# Designing a minibinder for a PrcB-like protein

The target is the protease stability complex PrcB-like protein from Thermoactinomycetaceae.

Target sequence: MEGDHKGERFLYRVLSVKEQKKLPKSLKTWLESIRAERGVHQYRHRGVLYLVIAAGMKPNPGHSLELTRVKKEGGTVELSIREKVPGAGRMHPQVISYPCLVIRVKGAVPRVVHAGTGKAFAKGGGSA

Starting binder: SKELKKAYDAAIDALNDFYQKTHDFIYEKIEDEDLEDRLSERLERKVEEIVDILYDIYKYLKKQQ

A model of the two together, with the target as the first chain:
Amino acid sequence: MEGDHKGERFLYRVLSVKEQKKLPKSLKTWLESIRAERGVHQYRHRGVLYLVIAAGMKPNPGHSLELTRVKKEGGTVELSIREKVPGAGRMHPQVISYPCLVIRVKGAVPRVVHAGTGKAFAKGGGSA
Amino acid sequence: SKELKKAYDAAIDALNDFYQKTHDFIYEKIEDEDLEDRLSERLERKVEEIVDILYDIYKYLKKQQ
Repeated sequence: MEGDHKGERFLYRVLSVKEQKKLPKSLKTWLESIRAERGVHQYRHRGVLYLVIAAGMKPNPGHSLELTRVKKEGGTVELSIREKVPGAGRMHPQVISYPCLVIRVKGAVPRVVHAGTGKAFAKGGGSA
Repeated sequence: SKELKKAYDAAIDALNDFYQKTHDFIYEKIEDEDLEDRLSERLERKVEEIVDILYDIYKYLKKQQ
């Protein structure tokens, strides 16, 4: 038995904005290069996997992403992501934004899905 | 054995929640950047040690079934 089932030892941490500012320059440069592209992106740095979930370009800063669930089943790990839109009646500057979650993971590479629907988080899933 | 895996997964979930909240607390309250980094690194190492313990317990009990 290969006892090292990656999902059974899954550790993760969502990086705060403050921590993101302290990331290595190569990772920060890469992050800027991909954040306009909706999807799930991966970057390995010194043995650590950084998972970036990008909503793509949005018309204002009122859009955001939230990790709502981590499900572990059968050695597989699934992250559920909710895209949040600006609330009715809230005022936001008309400034383009690139909402992302940056998650430091160890163990399995998780699948990323939309909360509620369970469909894979992929290109073409978001509209402004 | 489904019950064993469920209990183990719950323990790992609680540990991940602790890890996240403690990390956020460090970065929210501590303004010394070097201290922040040192405490965050120590926290991660300790969390990994706890995972090792939990996994060893899980493996042992799984073999008993």

Nothing here was measured: every structure and outcome is a computed prediction.

## Candidate 1

With Y8→K and D13→W in its first helix, the binder scores below the starting design, which remains the working design. Binder K8 trades tyrosine's contacts with target E8 for a salt bridge, but sits near the like charge of target K72. Binder W13 packs against target F10, Y12 and nearby valines, giving up aspartate's salt bridge to K72. The added packing may not make up for poorer charge matching around that lysine.

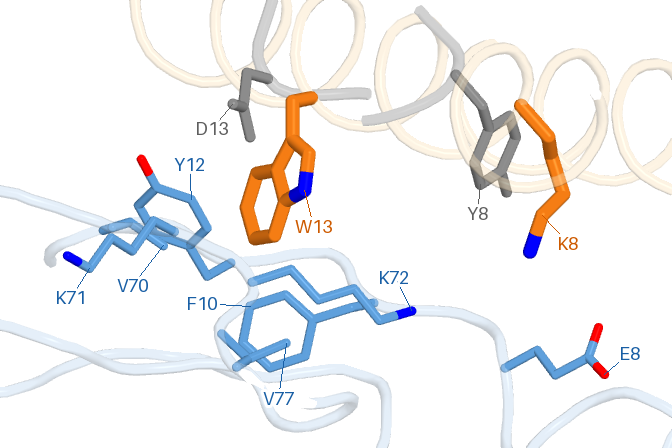
D13→W and Y8→K near target E8, F10, Y12 and K72, with old side chains gray, new ones orange and target residues blue. Throughout, dashed lines are the polar contacts of just the one model drawn; some don't hold up in repeat predictions, and the text doesn't count them.

## Candidate 2

Together, I12→T, E36→P, V47→A and E48→L are predicted to stabilize the complex, and this becomes the working design. Binder T12 hydrogen-bonds to target K72, which isoleucine only grazed. On the second helix, L48 loses a salt bridge to target K106 but packs against both that lysine and target L11, which A47 still touches. Proline gives up the salt bridges to target K18 and K22. The new hydrogen bond and nonpolar packing plausibly outweigh the lost charge pairs, though no swap is isolated.

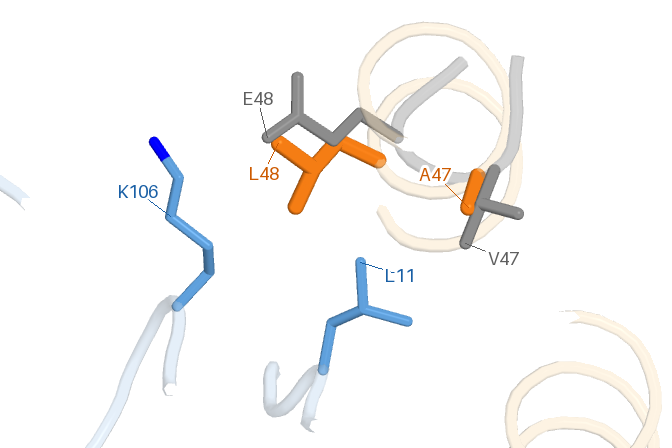
E48→L and V47→A beside target L11 and K106.

## Candidate 3

Y19→I with D24→K gives a much poorer predicted binder, with no reliable placement on the target. Binder Y19 had lain across target strand residues L11, Y12 and R13 and hydrogen-bonded to R13, while D24 hardly reached the target. Losing the tyrosine is the likelier cause, since isoleucine has neither its flat ring nor its hydroxyl.

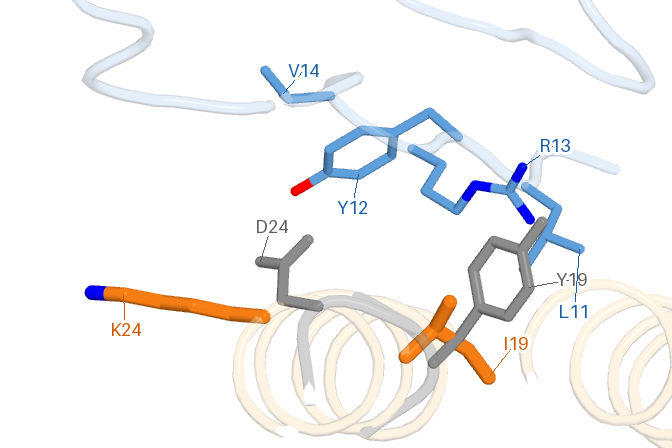
Y19→I and D24→K with target L11 through V14.

## Candidate 4

The combination K5→Q, Y8→H, Y19→F and Q20→E scores far below the working design. Its pose is too uncertain to read new contacts. Phenylalanine keeps the ring of binder Y19 but drops the hydroxyl, and glutamate lacks the donor that binder Q20 probably offers the backbone of target V14. Binder K5's hydrogen bond to the target K72 backbone is also at stake, so blame cannot be assigned.

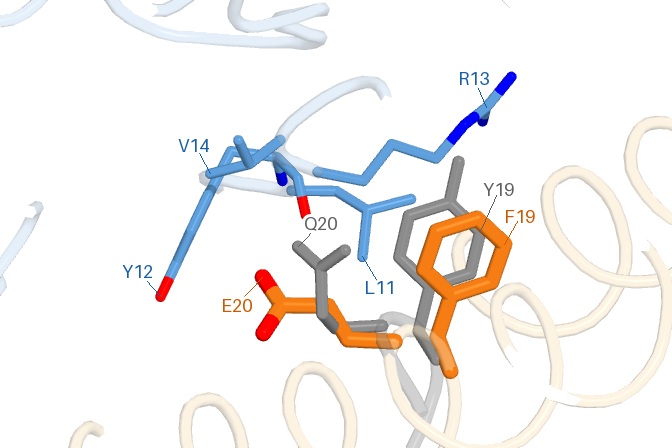
Q20→E and Y19→F laid onto the earlier pose, beside target L11 through V14.

## Candidate 5

N16→S and Y19→H are predicted to destabilize the complex and are dropped. Binder S16 still packs against target Y12 but loses asparagine's hydrogen bond to its backbone. Binder H19 bonds to that backbone instead and retains packing on target L11 and R13, while losing the Y12 packing and R13 hydrogen bond. A smaller polar ring seems to do only part of tyrosine's job.

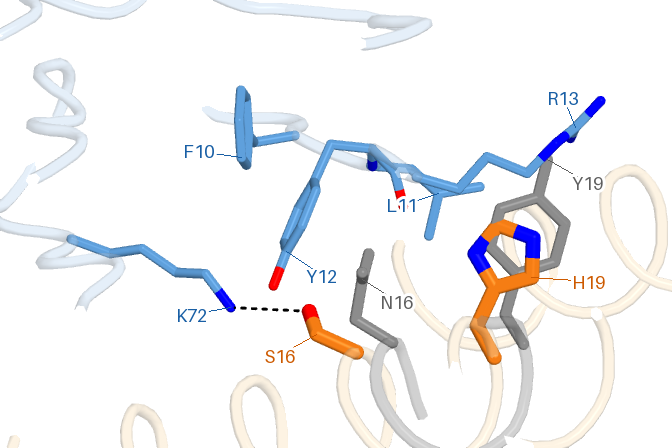
Y19→H and N16→S near target L11, Y12 and R13.

## Candidate 6

Introducing D24→Y and S40→Y makes a far poorer predicted binder. No dependable pose emerges, although the original residues, one on each helix, only brushed target V14 and R13, respectively. The bulky rings might crowd the interface, but the contacts do not establish this.

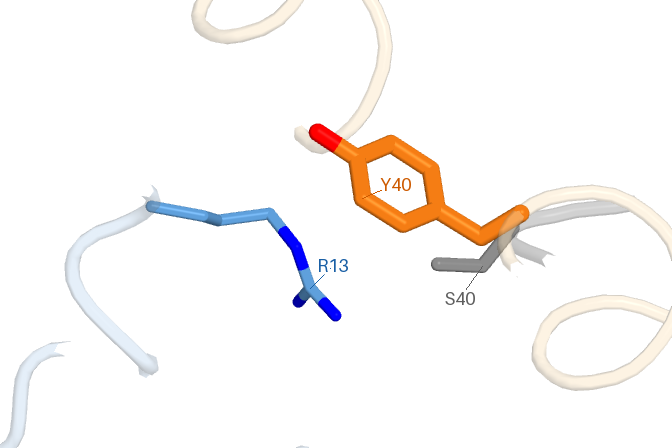
S40→Y beside target R13.

## Candidate 7

D13→S, Q20→E, D37→L and A47→G together score far below the working design. The binder loses salt bridges to target K72 and K22, E20 no longer bonds to the target V14 backbone, and G47 scarcely reaches target L11. Glycine also tends to weaken helices. The pose shifts and binder Y19 loses its hold on target Y12 and R13, which new contacts elsewhere apparently cannot offset.

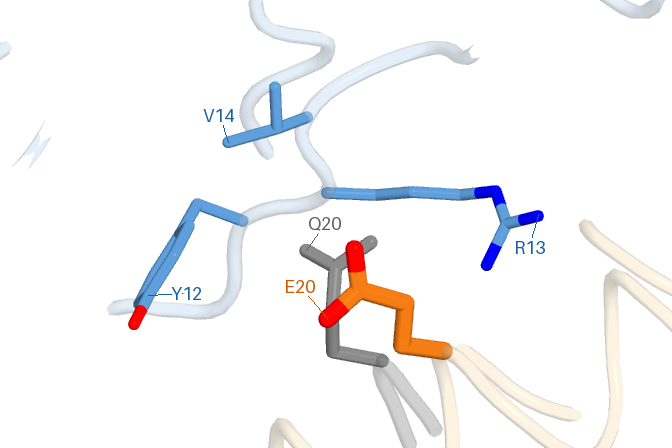
Q20→E with target Y12, R13 and V14.

## Candidate 8

Y19→K, Y27→L, E44→I and D52→N are predicted to destabilize the complex severely. The binder has no trustworthy placement. The swaps remove the ring lying on the target strand, the ring against target E19 and K22, and the acids paired with target R13, R104 and R9. Any of these losses could matter.

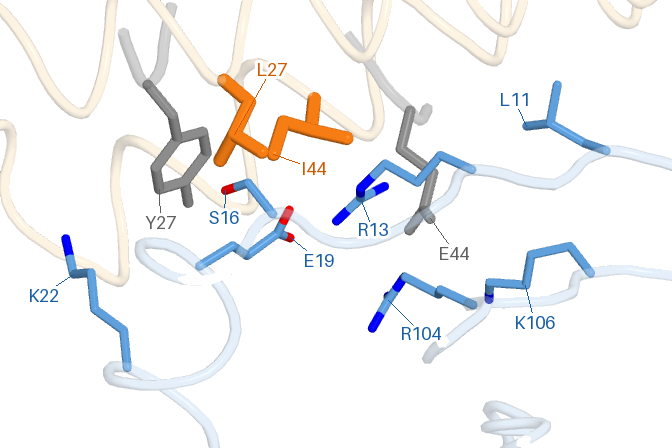
Y27→L and E44→I laid onto the earlier pose, with target R13, E19, K22, R104 and K106.

## Candidate 9

The pair E33→D and S40→A yields a much poorer predicted binder. Position 33, in the binder's loop, loses its main-chain hydrogen bond to target K22, and position 40 loses a faint contact with target R13. Farther away, binder Y19 lets go of target Y12, and Q20 of target V14. The local changes do not readily explain so large a drop.

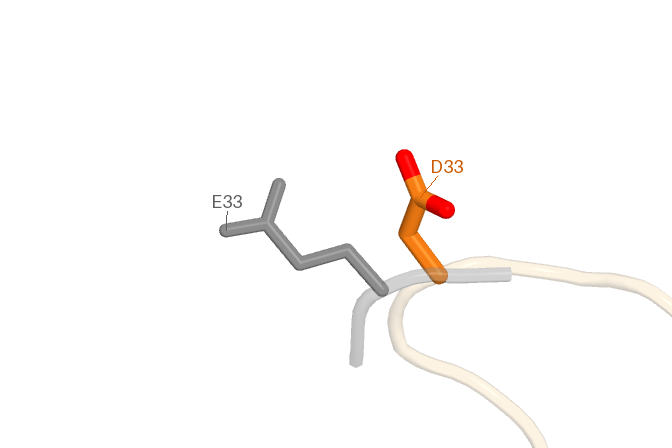
E33→D, with no target residue close enough to draw.

## Candidate 10

A7→I plus D9→Q scores above the working design and replaces it. Binder D9 had only skimmed target K72, whereas Q9 hydrogen-bonds to the backbone of target V70 and K72. Glutamine is longer and can donate hydrogen bonds, which probably suits this exposed backbone. Position 7 makes no lasting target contact before or after, so any contribution from it would be indirect.

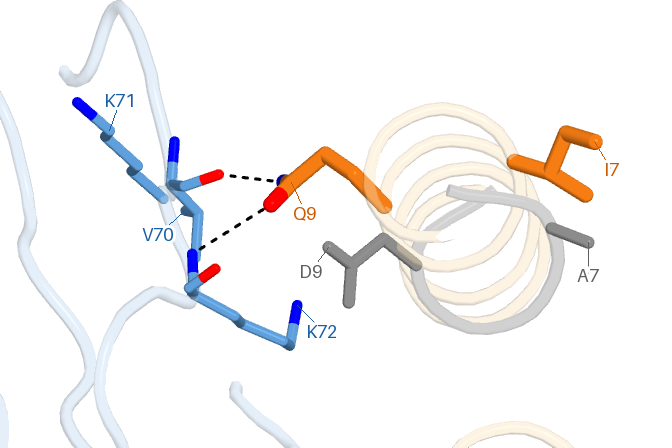
D9→Q and A7→I with target V70, K71 and K72.

## Candidate 11

A large destabilization is predicted for Q20→L with Y27→F. Binder L20 packs against target Y12 and R13, but its side chain cannot replace glutamine's hydrogen bond to the V14 backbone. Binder F27 loses the main-chain bond to target K18 and only grazes K22. Nonpolar replacements appear ill suited to this polar stretch.

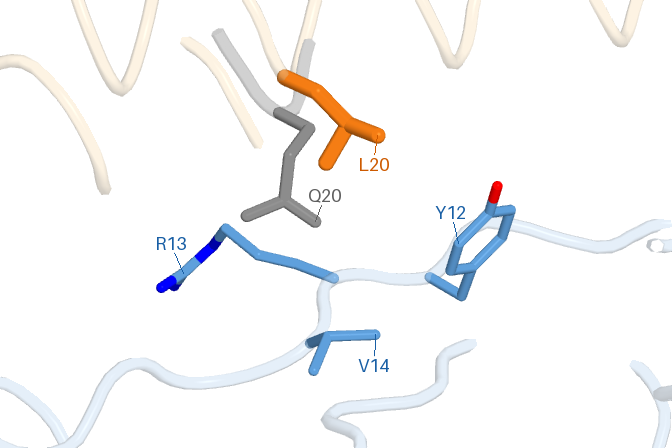
Q20→L beside target Y12, R13 and V14.

## Candidate 12

With Y8→S and D56→E, the design scores far lower. Binder Y8 had only light contact with target E8 and K72, and serine has none that persists. Position 56 stays off the target either way. Binder E44 also stops packing against target K106, but these small differences leave the size of the drop unexplained.

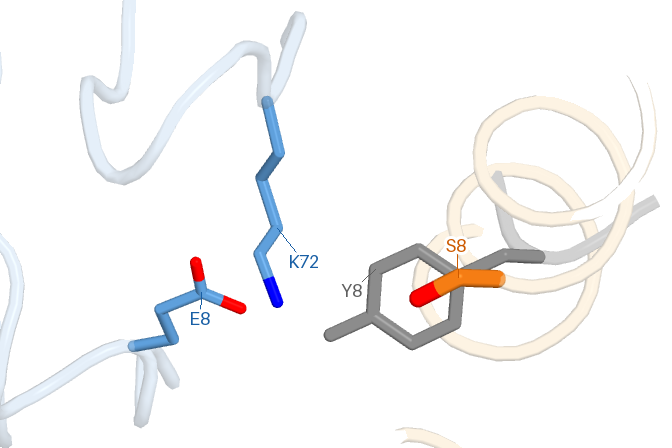
Y8→S near target E8 and K72.

## Candidate 13

Q9→D and D24→R leave the prediction essentially unchanged, so the working design stays. Binder D9 replaces glutamine's backbone bonds with a salt bridge to target K72, packing on K72 and E73, and a bond to the G74 backbone. Meanwhile binder T12 and H23 lose hydrogen bonds, and position 24 remains out of contact. Gains and losses seem to cancel.

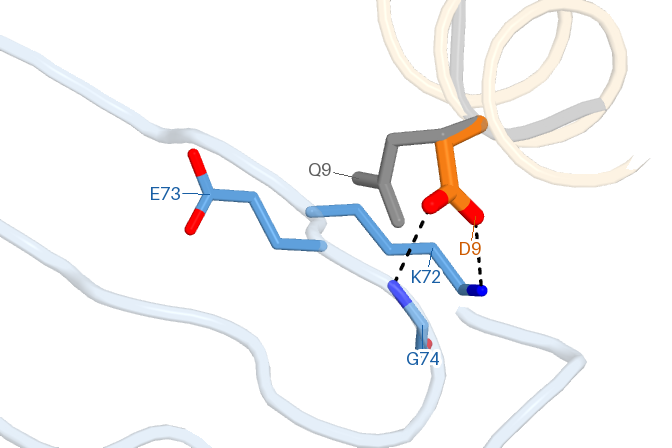
Q9→D with target K72, E73 and G74, the old binder laid onto the new pose.

## Candidate 14

H23→S with E33→N produces a better predicted binder, which becomes the working design. Serine keeps histidine's packing against target R13 but gives up its hydrogen bonds to target R13 and E19. In the binder loop, N33 makes a main-chain bond to target K22 that E33 had stopped making, while binder E28 and E31 gain salt bridges to target K18. The benefit may come from this end of the binder seating better against the target helix.

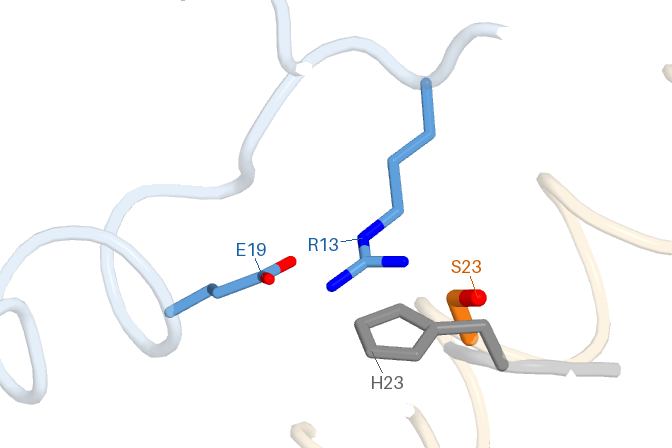
H23→S beside target R13 and E19.

## Candidate 15

S23→Q, E28→A, E31→D and L48→V score well below the working design, a large drop. Binder Q23 packs against target R13 as serine did, but A28 and D31 both lose target K18, suggesting that reach matters as well as charge. The shorter V48 keeps target K106 and loses R9 and L11. Binder Y19 and Q20 also lose hydrogen bonds to the target strand.

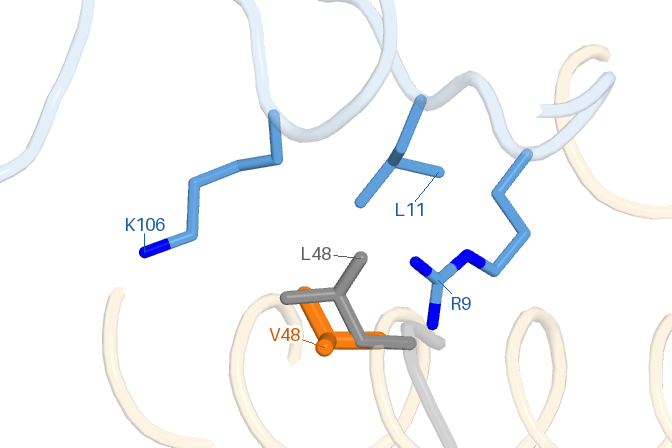
L48→V with target R9, L11 and K106.

## Candidate 16

Combining Q9→D with S23→L is predicted to destabilize the complex sharply. Binder D9 touches target K72 without glutamine's backbone bond or the salt bridge seen in candidate 13. L23 still packs against target R13, but binder Y19 loses that arginine. Since Q9→D was tolerated earlier, leucine disturbing R13 is a plausible cause, though the surrounding sequence also differs.

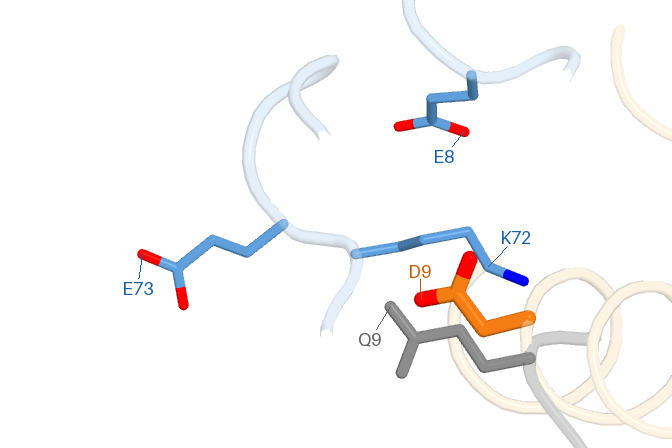
Q9→D near target E8, K72 and E73.

## Candidate 17

E44→D and D52→E make a poorer predicted binder and are not kept. Both second-helix acids retain their salt bridges, D44 to target R13 and R104 and E52 to target R9. However, D44 no longer packs against target K106, and E52 now packs on R9 while binder L48 loses it. Side-chain length seems to matter even when charge is conserved.

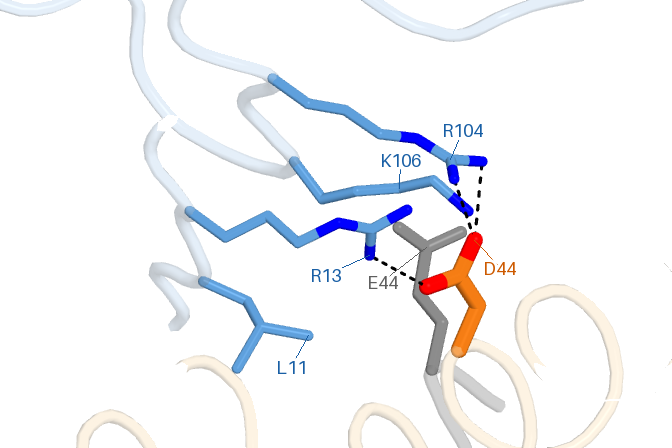
E44→D with target R13, R104 and K106.

## What the predictions favor

The best design is candidate 14, which scores far above the start and has a confidently predicted interface. It carries A7→I, D9→Q, I12→T, H23→S, E33→N, E36→P, V47→A and E48→L.

Final binder: SKELKKIYQAATDALNDFYQKTSDFIYEKIEDNDLPDRLSERLERKALEIVDILYDIYKYLKKQQ

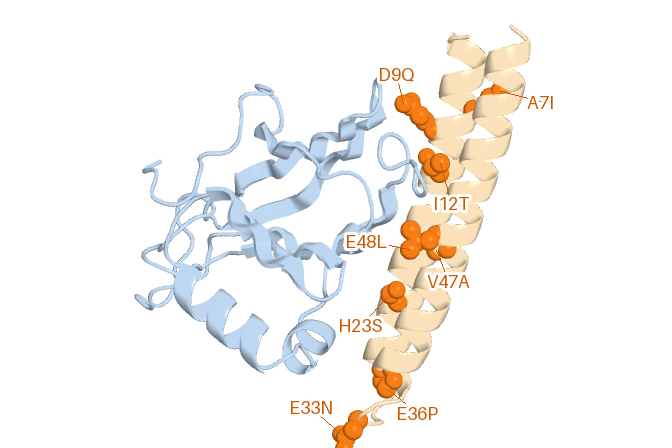
The final complex, with the target pale blue, the binder pale orange and side chains that differ from the start as orange spheres.

Swaps always came in groups, so these preferences are inferences. Along the target strand from L11 to V14, the predictions favor tyrosine at binder position 19, flanked by the amides N16 and Q20, which hydrogen-bond to the target backbone. Every candidate altering these scores lower. Around target K72, they favor polar partners at binder positions 9 and 12 and an acid at 13.

The target's other basic residues suit acids of the right length: binder E28 and E31 for K18, E44 for R13 and R104, and D52 for R9. Target L11 suits nonpolar packing from binder A47 and L48, while binder Y27 rests against target E19 and K22, with N33 bonding to K22.

The predictions argue against stripping hydrogen-bonding groups from the binder's first helix, shortening E31, E44 or L48, or replacing S23 with glutamine or leucine. Even lightly contacting binder positions such as 8 and 40 deserve caution, since candidates that change them also score lower.